Q: The target is an archaeal YhbY family RNA-binding protein: MPKKPAPAPLSHHQLEPALRIGKAGITEETIKKLTHILKKNKTVKVKFLASAIQDNKKQLAEQLADSTNTKIVHRVGFVVVLARKS

The starting antibody Fv, with heavy (HC) and light (LC) chains each numbered sequentially, is: VH: EVQLQQSGADLVKPGASVKLSCTASGFTSTSYSMHWVKQRPEQGLEWIGRIDISDLETKYDPKFQGKATITTDTSSNTAYLQLSSLTSEDTAVYYCASSNGRVLKYMDYWGQGTSVTVSS VL: DIQMTQSPASLSASVGETVTITCRASGNIQAFLAWYQQKQGKSPQLLVYSAFRLADGVPSRFSGSGSGTQYSLKINSLQPEDFGSYYCQHFYNEPLTFGGGTKLEIK

The two are predicted to dock like this:
């Protein structure tokens, strides 16, 4: 009988967002919180609420990465995963 | 380090055209945009337009449609601004400035400026 | 198109003082805002990008703040080298537009 596979480790798309970004967009507090999280973790998941989006999802994701000195490792719908630059 | 070197000052007559140049060095990729910015004497900054170096797409402020033409020579890393049908309103310093990437258009490098004087 | 209204147009202050320059956008620009410094006879230089982030080499006495349509540049403990003109610029969409500028004079 074949061995049962070990459970796959959770991927970053299954993690709960650490932050949600609303209509105000990216704020100073957002950057501070993300910077703090990234001191402790290699990646962070962020969700843009529909109210933040004005046909500019790519721009918002790029702004967030630029402001936190990170790279985008995953972007689908309203969700972005950022990683520390090694 | 990125450097933008602009062509020298021009004194031109009304009705003529002028073509200004901006030579870029120090970029590690073509993923940037080159912008042109006008500053009249003792006045603020006006965005003229830009060219995205990777695909050569241009965009202009409507105020400069028909006045300004932005082109590039990728073999020499040089962008150009041509101004046509010059009037005294075109007397200004013209800056080239670059933005890193094509999406976030804040200008992190600036040329030294080129003075254009239109006099009868 | 988005218009930027910058205030004050001019400002005099002494070395050591703290000053604040403001920009109001005609629509929500979601922190897609930069600040530039232009010293007399020189090209503009980037000070702040994405409303909050200092460009490389910019002293920590400079700071940007704001959200939505209202943004500010604060300069703590003014130094003699801080005099000149300051401009905001949005990059939310095109055309890109600048504020009218603020001329900062040191007393």
């Amino acid at each position: 009988m074949p061995k049962k596979p070990a459970p796959a480790p959770l991927s970053h798309h299954q993690l709960e967002p650490a932050l949600r970004i609303g209509k105000a967009g990216i704020t100073e507090e957002t950057i501070k919180k993300l910077t703090h999280i990234l001191k402790k973790n290699k990646t962070v998941k962020v969700k843009f609420l529909a109210s933040a989006i004005q046909d500019n999802k790519k721009q918002l994701a790029e702004q967030l990465a630029d402001s936190t000195n990170t790279k985008i490792v995953h972007r689908v719908g309203f969700v972005v995963v950022l990683a520390r630059k090694s | 380090e990125v450097q933008l070197q602009q062509s020298g000052a021009d004194l031109v007559k009304p009705g003529a055209s002028v073509k200004l140049s901006c030579t870029a060095s120090g970029f590690t990729s073509t993923s940037y945009s080159m912008h042109w910015v006008k500053q009249r004497p003792e006045q603020g900054l006006e965005w003229i337009g830009r060219i995205d170096i990777s695909d050569l797409e241009t965009k202009y402020d409507p105020k400069f449609q028909g006045k300004a033409t932005i082109t590039t020579d990728t073999s020499s890393n040089t962008a150009y601004l041509q101004l046509s049908s010059l009037t005294s309103e075109d007397t200004a310093v013209y800056y080239c400035a670059s933005s890193n990437g094509r999406v976030l258009k804040y200008m992190d490098y600036w040329g030294q400026g080129t003075s254009v004087t239109v006099s009868s | 198109d988005i218009q930027m209204t910058q205030s004050p147009a001019s400002l005099s202050a002494s070395v050591g003082e703290t000053v604040t320059i403001t920009c109001r956008a005609s629509g929500n620009i979601q922190a897609f805002l930069a600040w530039y410094q232009q010293k007399q006879g020189k090209s503009p230089q980037l000070l702040v990008y994405s409303a909050f982030r200092l460009a490389d080499g910019v002293p920590s006495r400079f700071s940007g703040s704001g959200s939505g349509t209202q943004y500010s540049l604060k300069i703590n403990s003014l130094q003699p080298e801080d005099f000149g003109s300051y401009y905001c610029q949005h990059f939310y969409n095109e055309p890109l537009t600048f504020g009218g500028g603020t001329k900062l004079e040191i007393k």

A: Every structure and binding effect described here is computed, not measured.

Q: Are HC Y106V, LC N28H and LC F32Y together bad news for binding?

A: Yes, predicted binding suffers badly. In the template, the best design so far, HC Tyr106 hydrogen-bonds to target Asp66, LC Asn28 bonds to the backbone of target Lys23, and LC Phe32 rests against target Gln59, Leu60 and Gln63. Valine cannot replace the tyrosine's bond, but the variant has no reliable pose, so blame is hard to assign.

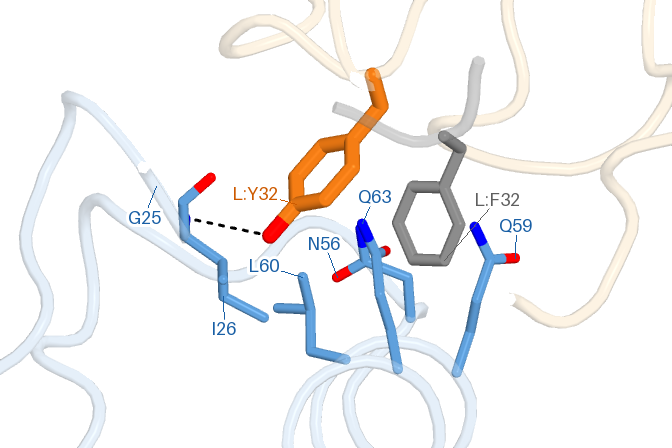
LC F32Y near target Gln59, Leu60 and Gln63, with the old side chain gray, the new one orange and target residues blue. In every panel, a dashed line is a polar contact in that particular model; the text goes by what most predictions agree on, which may be fewer bonds.

Q: After LC R53W and F91S, how well does the antibody bind?

A: Probably far less well. LC Arg53 lies against target Ile31 and Ser67 and hydrogen-bonds to that serine's backbone, while LC Phe91 only grazes target Gln59. A rigid tryptophan may fit poorly in the arginine's place, but the variant's placement is uncertain and either mutation could be responsible.

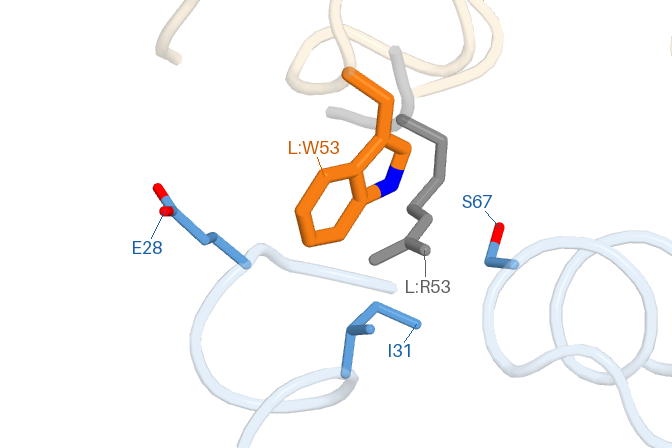
LC R53W with target Glu28, Ile31 and Ser67.

Q: Where does a variant with HC V103I, LC F32S and LC R53Y stand against the template?

A: Far behind, by prediction. HC Val103 touches target Gln59 and Glu62, and isoleucine is a modest change there. The LC mutations remove the phenyl ring against target Leu60 and the arginine reaching target Ser67. No dependable pose emerges to show which matters.

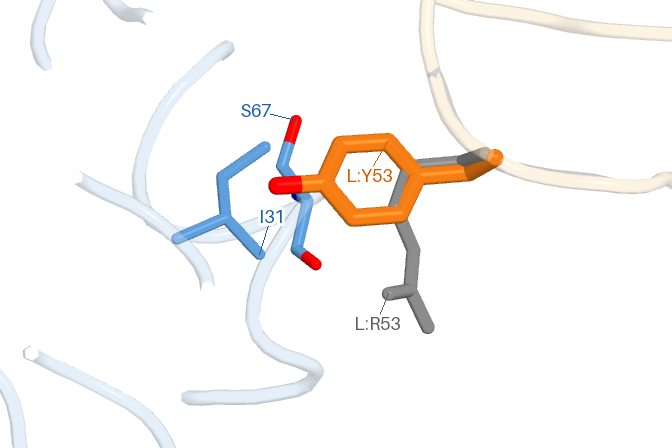
LC R53Y, laid onto the template's pose, with target Ile31 and Ser67.

Q: What would you anticipate from LC R53H alone?

A: A large predicted decline, enough to leave the binding pose in doubt. Histidine is shorter and stiffer than arginine, so it plausibly cannot keep the contacts with target Ile31 and Ser67. This position may also have contributed to the losses with tryptophan and tyrosine.

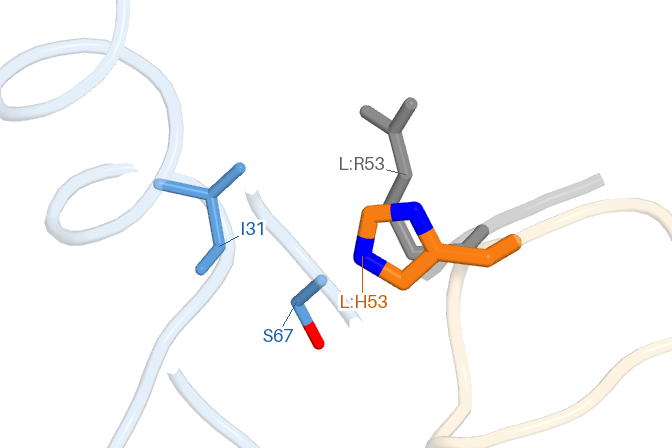
LC R53H with target Ile31 and Ser67.

Q: Rate HC V103Q with LC F32T and Y92H: helps, hurts or neutral?

A: Hurts, in the prediction. HC Gln103 keeps valine's contacts, reaches target Lys58 and adds a backbone hydrogen bond to target Gln59. However, LC Thr32 loses target Leu60 and only brushes Gln59 and Gln63. LC His92 bonds to target Gln54, replacing the backbone bond from Tyr92 to target Gln59. The LC losses may outweigh the HC gains, and the starting design remains the template.

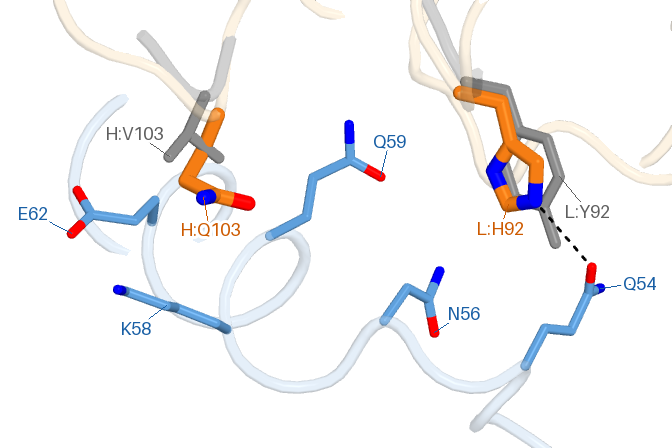
HC V103Q and LC Y92H with target Gln54, Asn56, Lys58, Gln59 and Glu62.

Q: Does HC V103R improve binding?

A: Yes, it is predicted to. Valine, in CDR-H3, only packs against target Gln59 and Glu62. Arginine keeps that packing, extends it to target Lys58, forms a salt bridge with Glu62 and bonds to Gln59 through its own backbone. These gains apparently outweigh the nearby positive charge of Lys58. LC Gln30 and Phe52 also pick up contacts with target Ala24 and Ile26, respectively. This variant becomes the template.

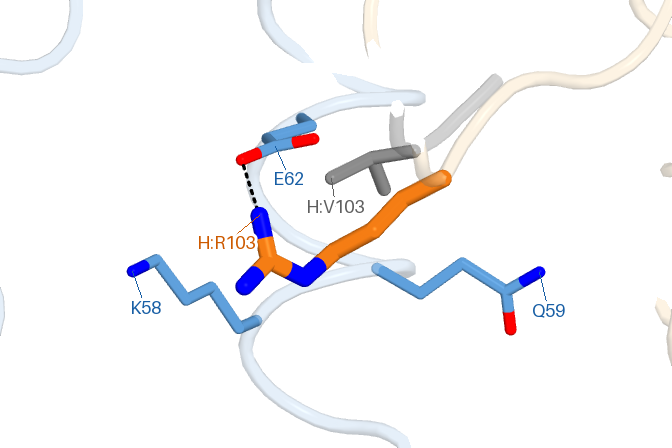
HC V103R with target Lys58, Gln59 and Glu62.

Q: Is combining HC G101R with LC A31L and F32M bad news?

A: No, good news: predicted binding rises. HC 101 goes from no lasting contact to a salt bridge with target Asp66. In CDR-L1, Leu31 gives up alanine's backbone bond to target Gln63 but lies against target Ile26, Thr27 and Ile31, a largely nonpolar patch that suits leucine. LC Met32 keeps target Gln59 and Gln63 but loses Leu60.

Nearby, LC Asn28 and Gln30 shift their bonds from the backbone of target Lys23 to those of Ala24 and Ile26, and LC Ser50 gains a bond to target Gln63. The trial cannot divide the credit, and all three mutations enter the template.

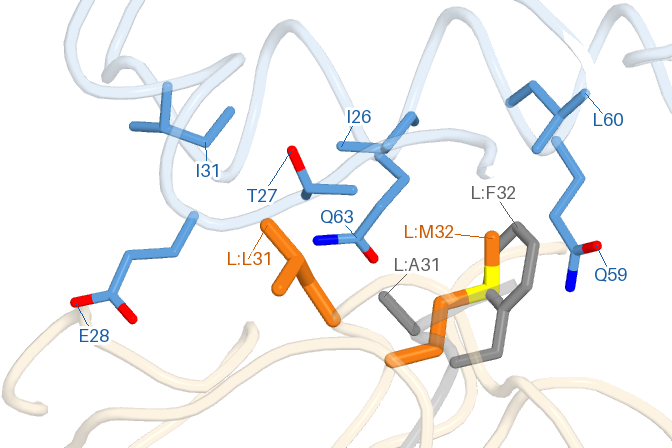
LC A31L and F32M with target Ile26, Thr27, Ile31, Gln59, Leu60 and Gln63.

Q: How well does it bind after HC R101N, HC R103Y and LC L31D?

A: Probably much less well, and the pose becomes unreliable. The mutations remove the positive charges paired with target Asp66 and Glu62 and put a carboxylate where leucine meets target Ile26 and Ile31. Burying a charge is usually costly, though its share here is unknown.

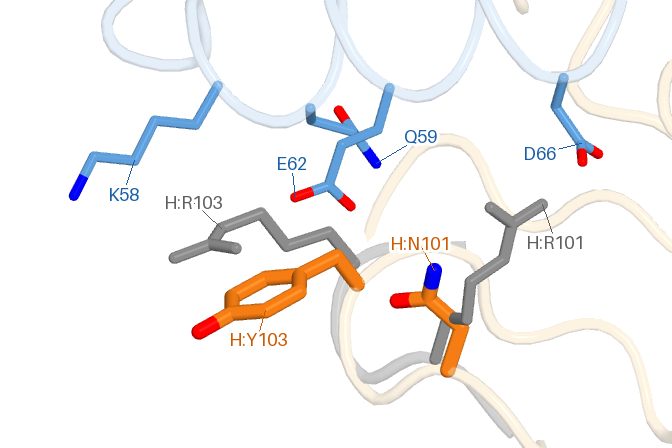
HC R103Y and R101N, laid onto the template's pose, with target Lys58, Gln59, Glu62 and Asp66.

Q: Where does LC F52L with F91Y stand?

A: Ahead of the template, by prediction. By now LC Phe52, in CDR-L2, touches only target Glu28, whereas leucine reaches Ile31 too, perhaps fitting that helix more closely. LC Tyr91 makes the same backbone bond to target Gln59 as phenylalanine does in the template, so the contacts show no role for its hydroxyl. Neither mutation is tested alone, and both are carried forward.

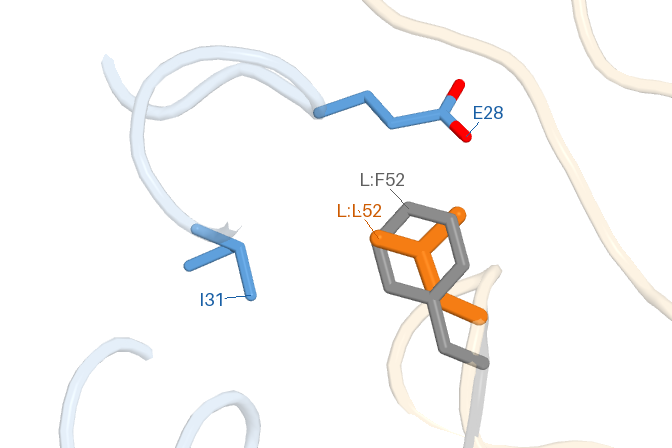
LC F52L with target Glu28 and Ile31.

Q: What outcome would you expect from HC R101Q?

A: Essentially no change in predicted binding. The salt bridge with target Asp66 becomes a hydrogen bond, and HC Tyr106 gains packing against that aspartate. A charge at HC 101 seems unnecessary, but the template keeps arginine.

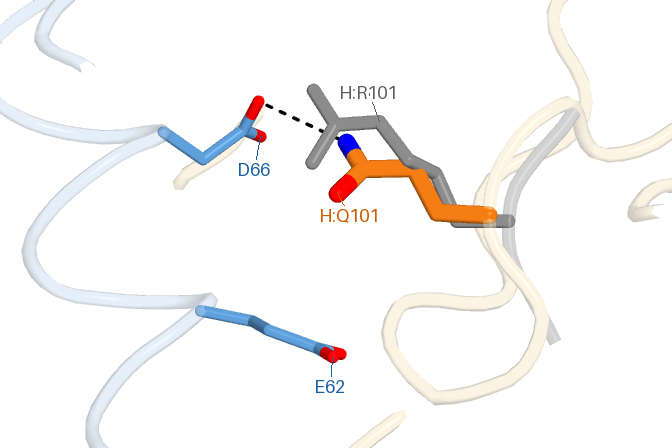
HC R101Q with target Glu62 and Asp66.

Q: How do you rate LC R53T with Y91K?

A: The pair hurts predicted binding. In this template LC Arg53 simply rests on target Ser67, and the shorter threonine loses that contact. LC Lys91 lacks the backbone bond to target Gln59 and scarcely meets it. HC Arg101 also loses its bridge to target Asp66, and HC Arg103 draws away from target Lys58. A new bond from LC Tyr92 to target Asn56 apparently does not compensate.

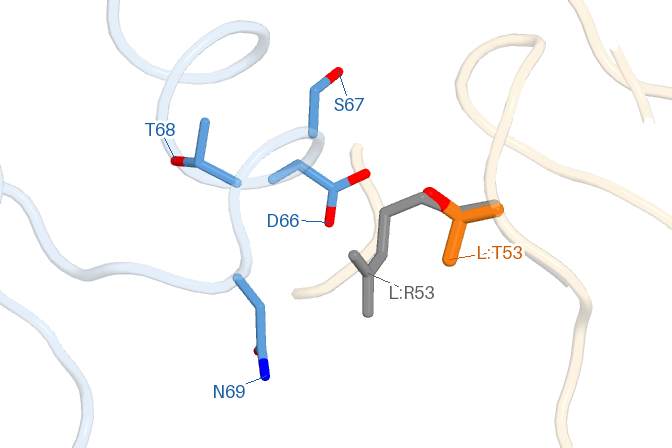
LC R53T with target Asp66, Ser67, Thr68 and Asn69.

Q: Does HC R101G improve binding?

A: No, the prediction is roughly neutral, so the template stays. Restoring glycine removes the salt bridge with target Asp66, while LC Tyr92 gains a bond to target Asn56. The bridge looks dispensable, which suggests that the earlier gain with HC G101R owes more to its companions, LC A31L and F32M.

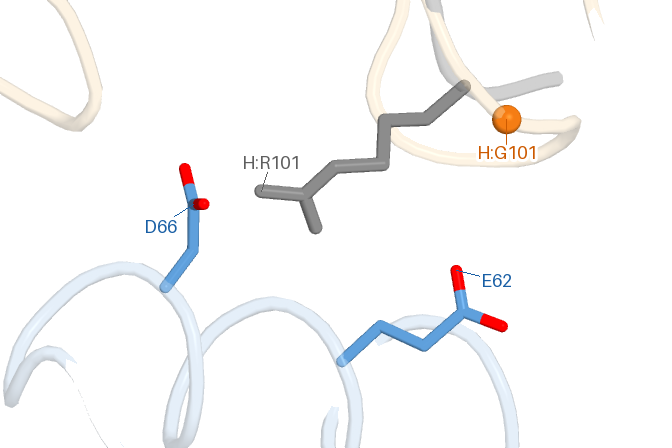
HC R101G with target Glu62 and Asp66.

Q: Is LC Y92S bad news?

A: No, it's neutral news for predicted binding. This CDR-L3 residue bonds to target Gln59 through its backbone, and serine does the same, which probably explains why the ring can go. The template keeps tyrosine.

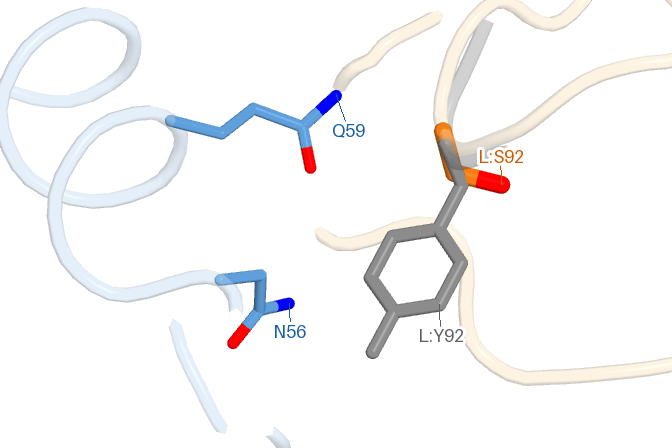
LC Y92S with target Asn56 and Gln59.

Q: After LC L31D, Y49V and L52E, how well does it bind?

A: Probably far worse, with no trustworthy pose. Both leucines lie against target Ile31, and LC Leu52 also touches target Glu28, so acids here could cost nonpolar contact and add repulsion. Valine also removes the ring of framework LC Tyr49 from target Asp66. The effects cannot be separated.

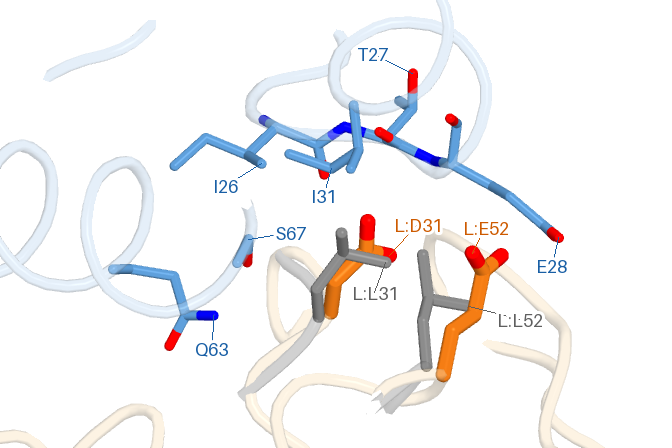
LC L31D and L52E, laid onto the template's pose, with target Ile26, Thr27, Glu28 and Ile31.

Q: Where does HC R103G with HC L104H and LC Y92H stand?

A: Behind the template in predicted binding. HC Gly103 has none of arginine's contacts, including the bridge to target Glu62. HC His104 loses leucine's packing on target Glu62, Gln63 and Asp66, and HC Tyr106 loses its bond to Asp66. LC His92 keeps the backbone bond to target Gln59 and LC Leu31 gains one to target Gln63, so the loosened CDR-H3 is the likelier cause.

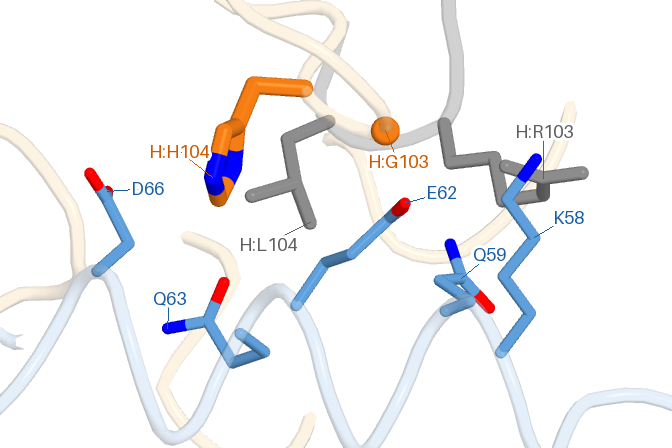
HC R103G and L104H with target Lys58, Gln59, Glu62, Gln63 and Asp66.

Q: What would you anticipate from LC R53M?

A: Essentially the same predicted binding, so arginine stays. Methionine rests on target Ser67 just as arginine does, and LC Leu31 gains a backbone bond to target Gln63. In this template, a long, flexible side chain seems sufficient without the charge.

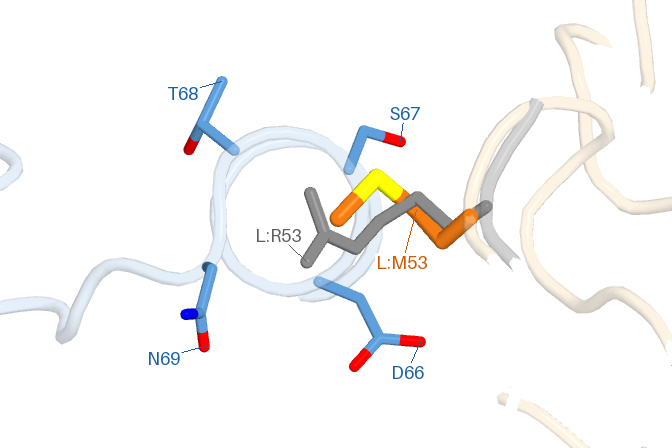
LC R53M with target Asp66, Ser67, Thr68 and Asn69.

Q: Which design is best overall?

A: The one carrying HC G101R and V103R with LC A31L, F32M, F52L and F91Y. It is predicted to bind far better than the start, with a confidently modelled interface.

Its sequence is: VH: EVQLQQSGADLVKPGASVKLSCTASGFTSTSYSMHWVKQRPEQGLEWIGRIDISDLETKYDPKFQGKATITTDTSSNTAYLQLSSLTSEDTAVYYCASSNRRRLKYMDYWGQGTSVTVSS VL: DIQMTQSPASLSASVGETVTITCRASGNIQLMLAWYQQKQGKSPQLLVYSALRLADGVPSRFSGSGSGTQYSLKINSLQPEDFGSYYCQHYYNEPLTFGGGTKLEIK

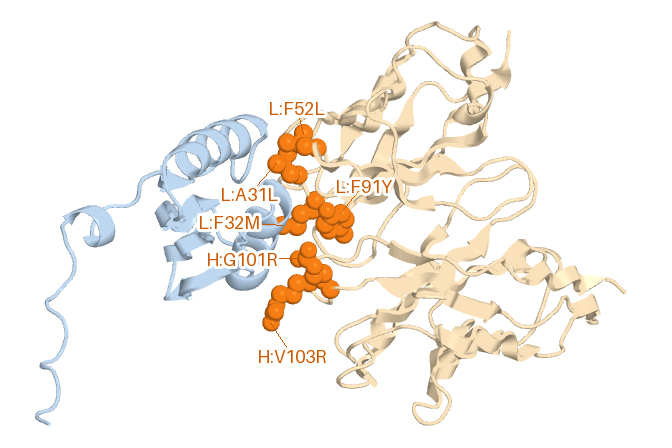
The whole final complex, with the target pale blue, the antibody pale orange and side chains that differ from the start as orange spheres.

Q: What does this target want from a binder?

A: The predictions favor a grip along the target helix bearing Gln59, Glu62, Gln63 and Asp66. Arginine at HC 103, paired with Glu62, is the best-supported choice. Beside it, the favored design keeps HC Leu104 for packing and HC Tyr106 for a bond to Asp66. LC Met32 covers Gln59 and Gln63, while the backbones of LC 91 and 92 bond to Gln59.

Around target Ile26 and Ile31, the predictions favor leucines at LC 31 and 52, although each arrives with other mutations. LC 53 appears to need a long, flexible side chain against target Ser67. HC 101 tolerates glutamine or glycine, and LC 92 tolerates serine.

The predictions argue against rings at LC 53, most clearly histidine in the starting design. On the weaker evidence of combined mutations, they also discourage acids at LC 31 and 52, small polar residues at LC 32, lysine at LC 91, and stripping CDR-H3 of its contacts with the helix.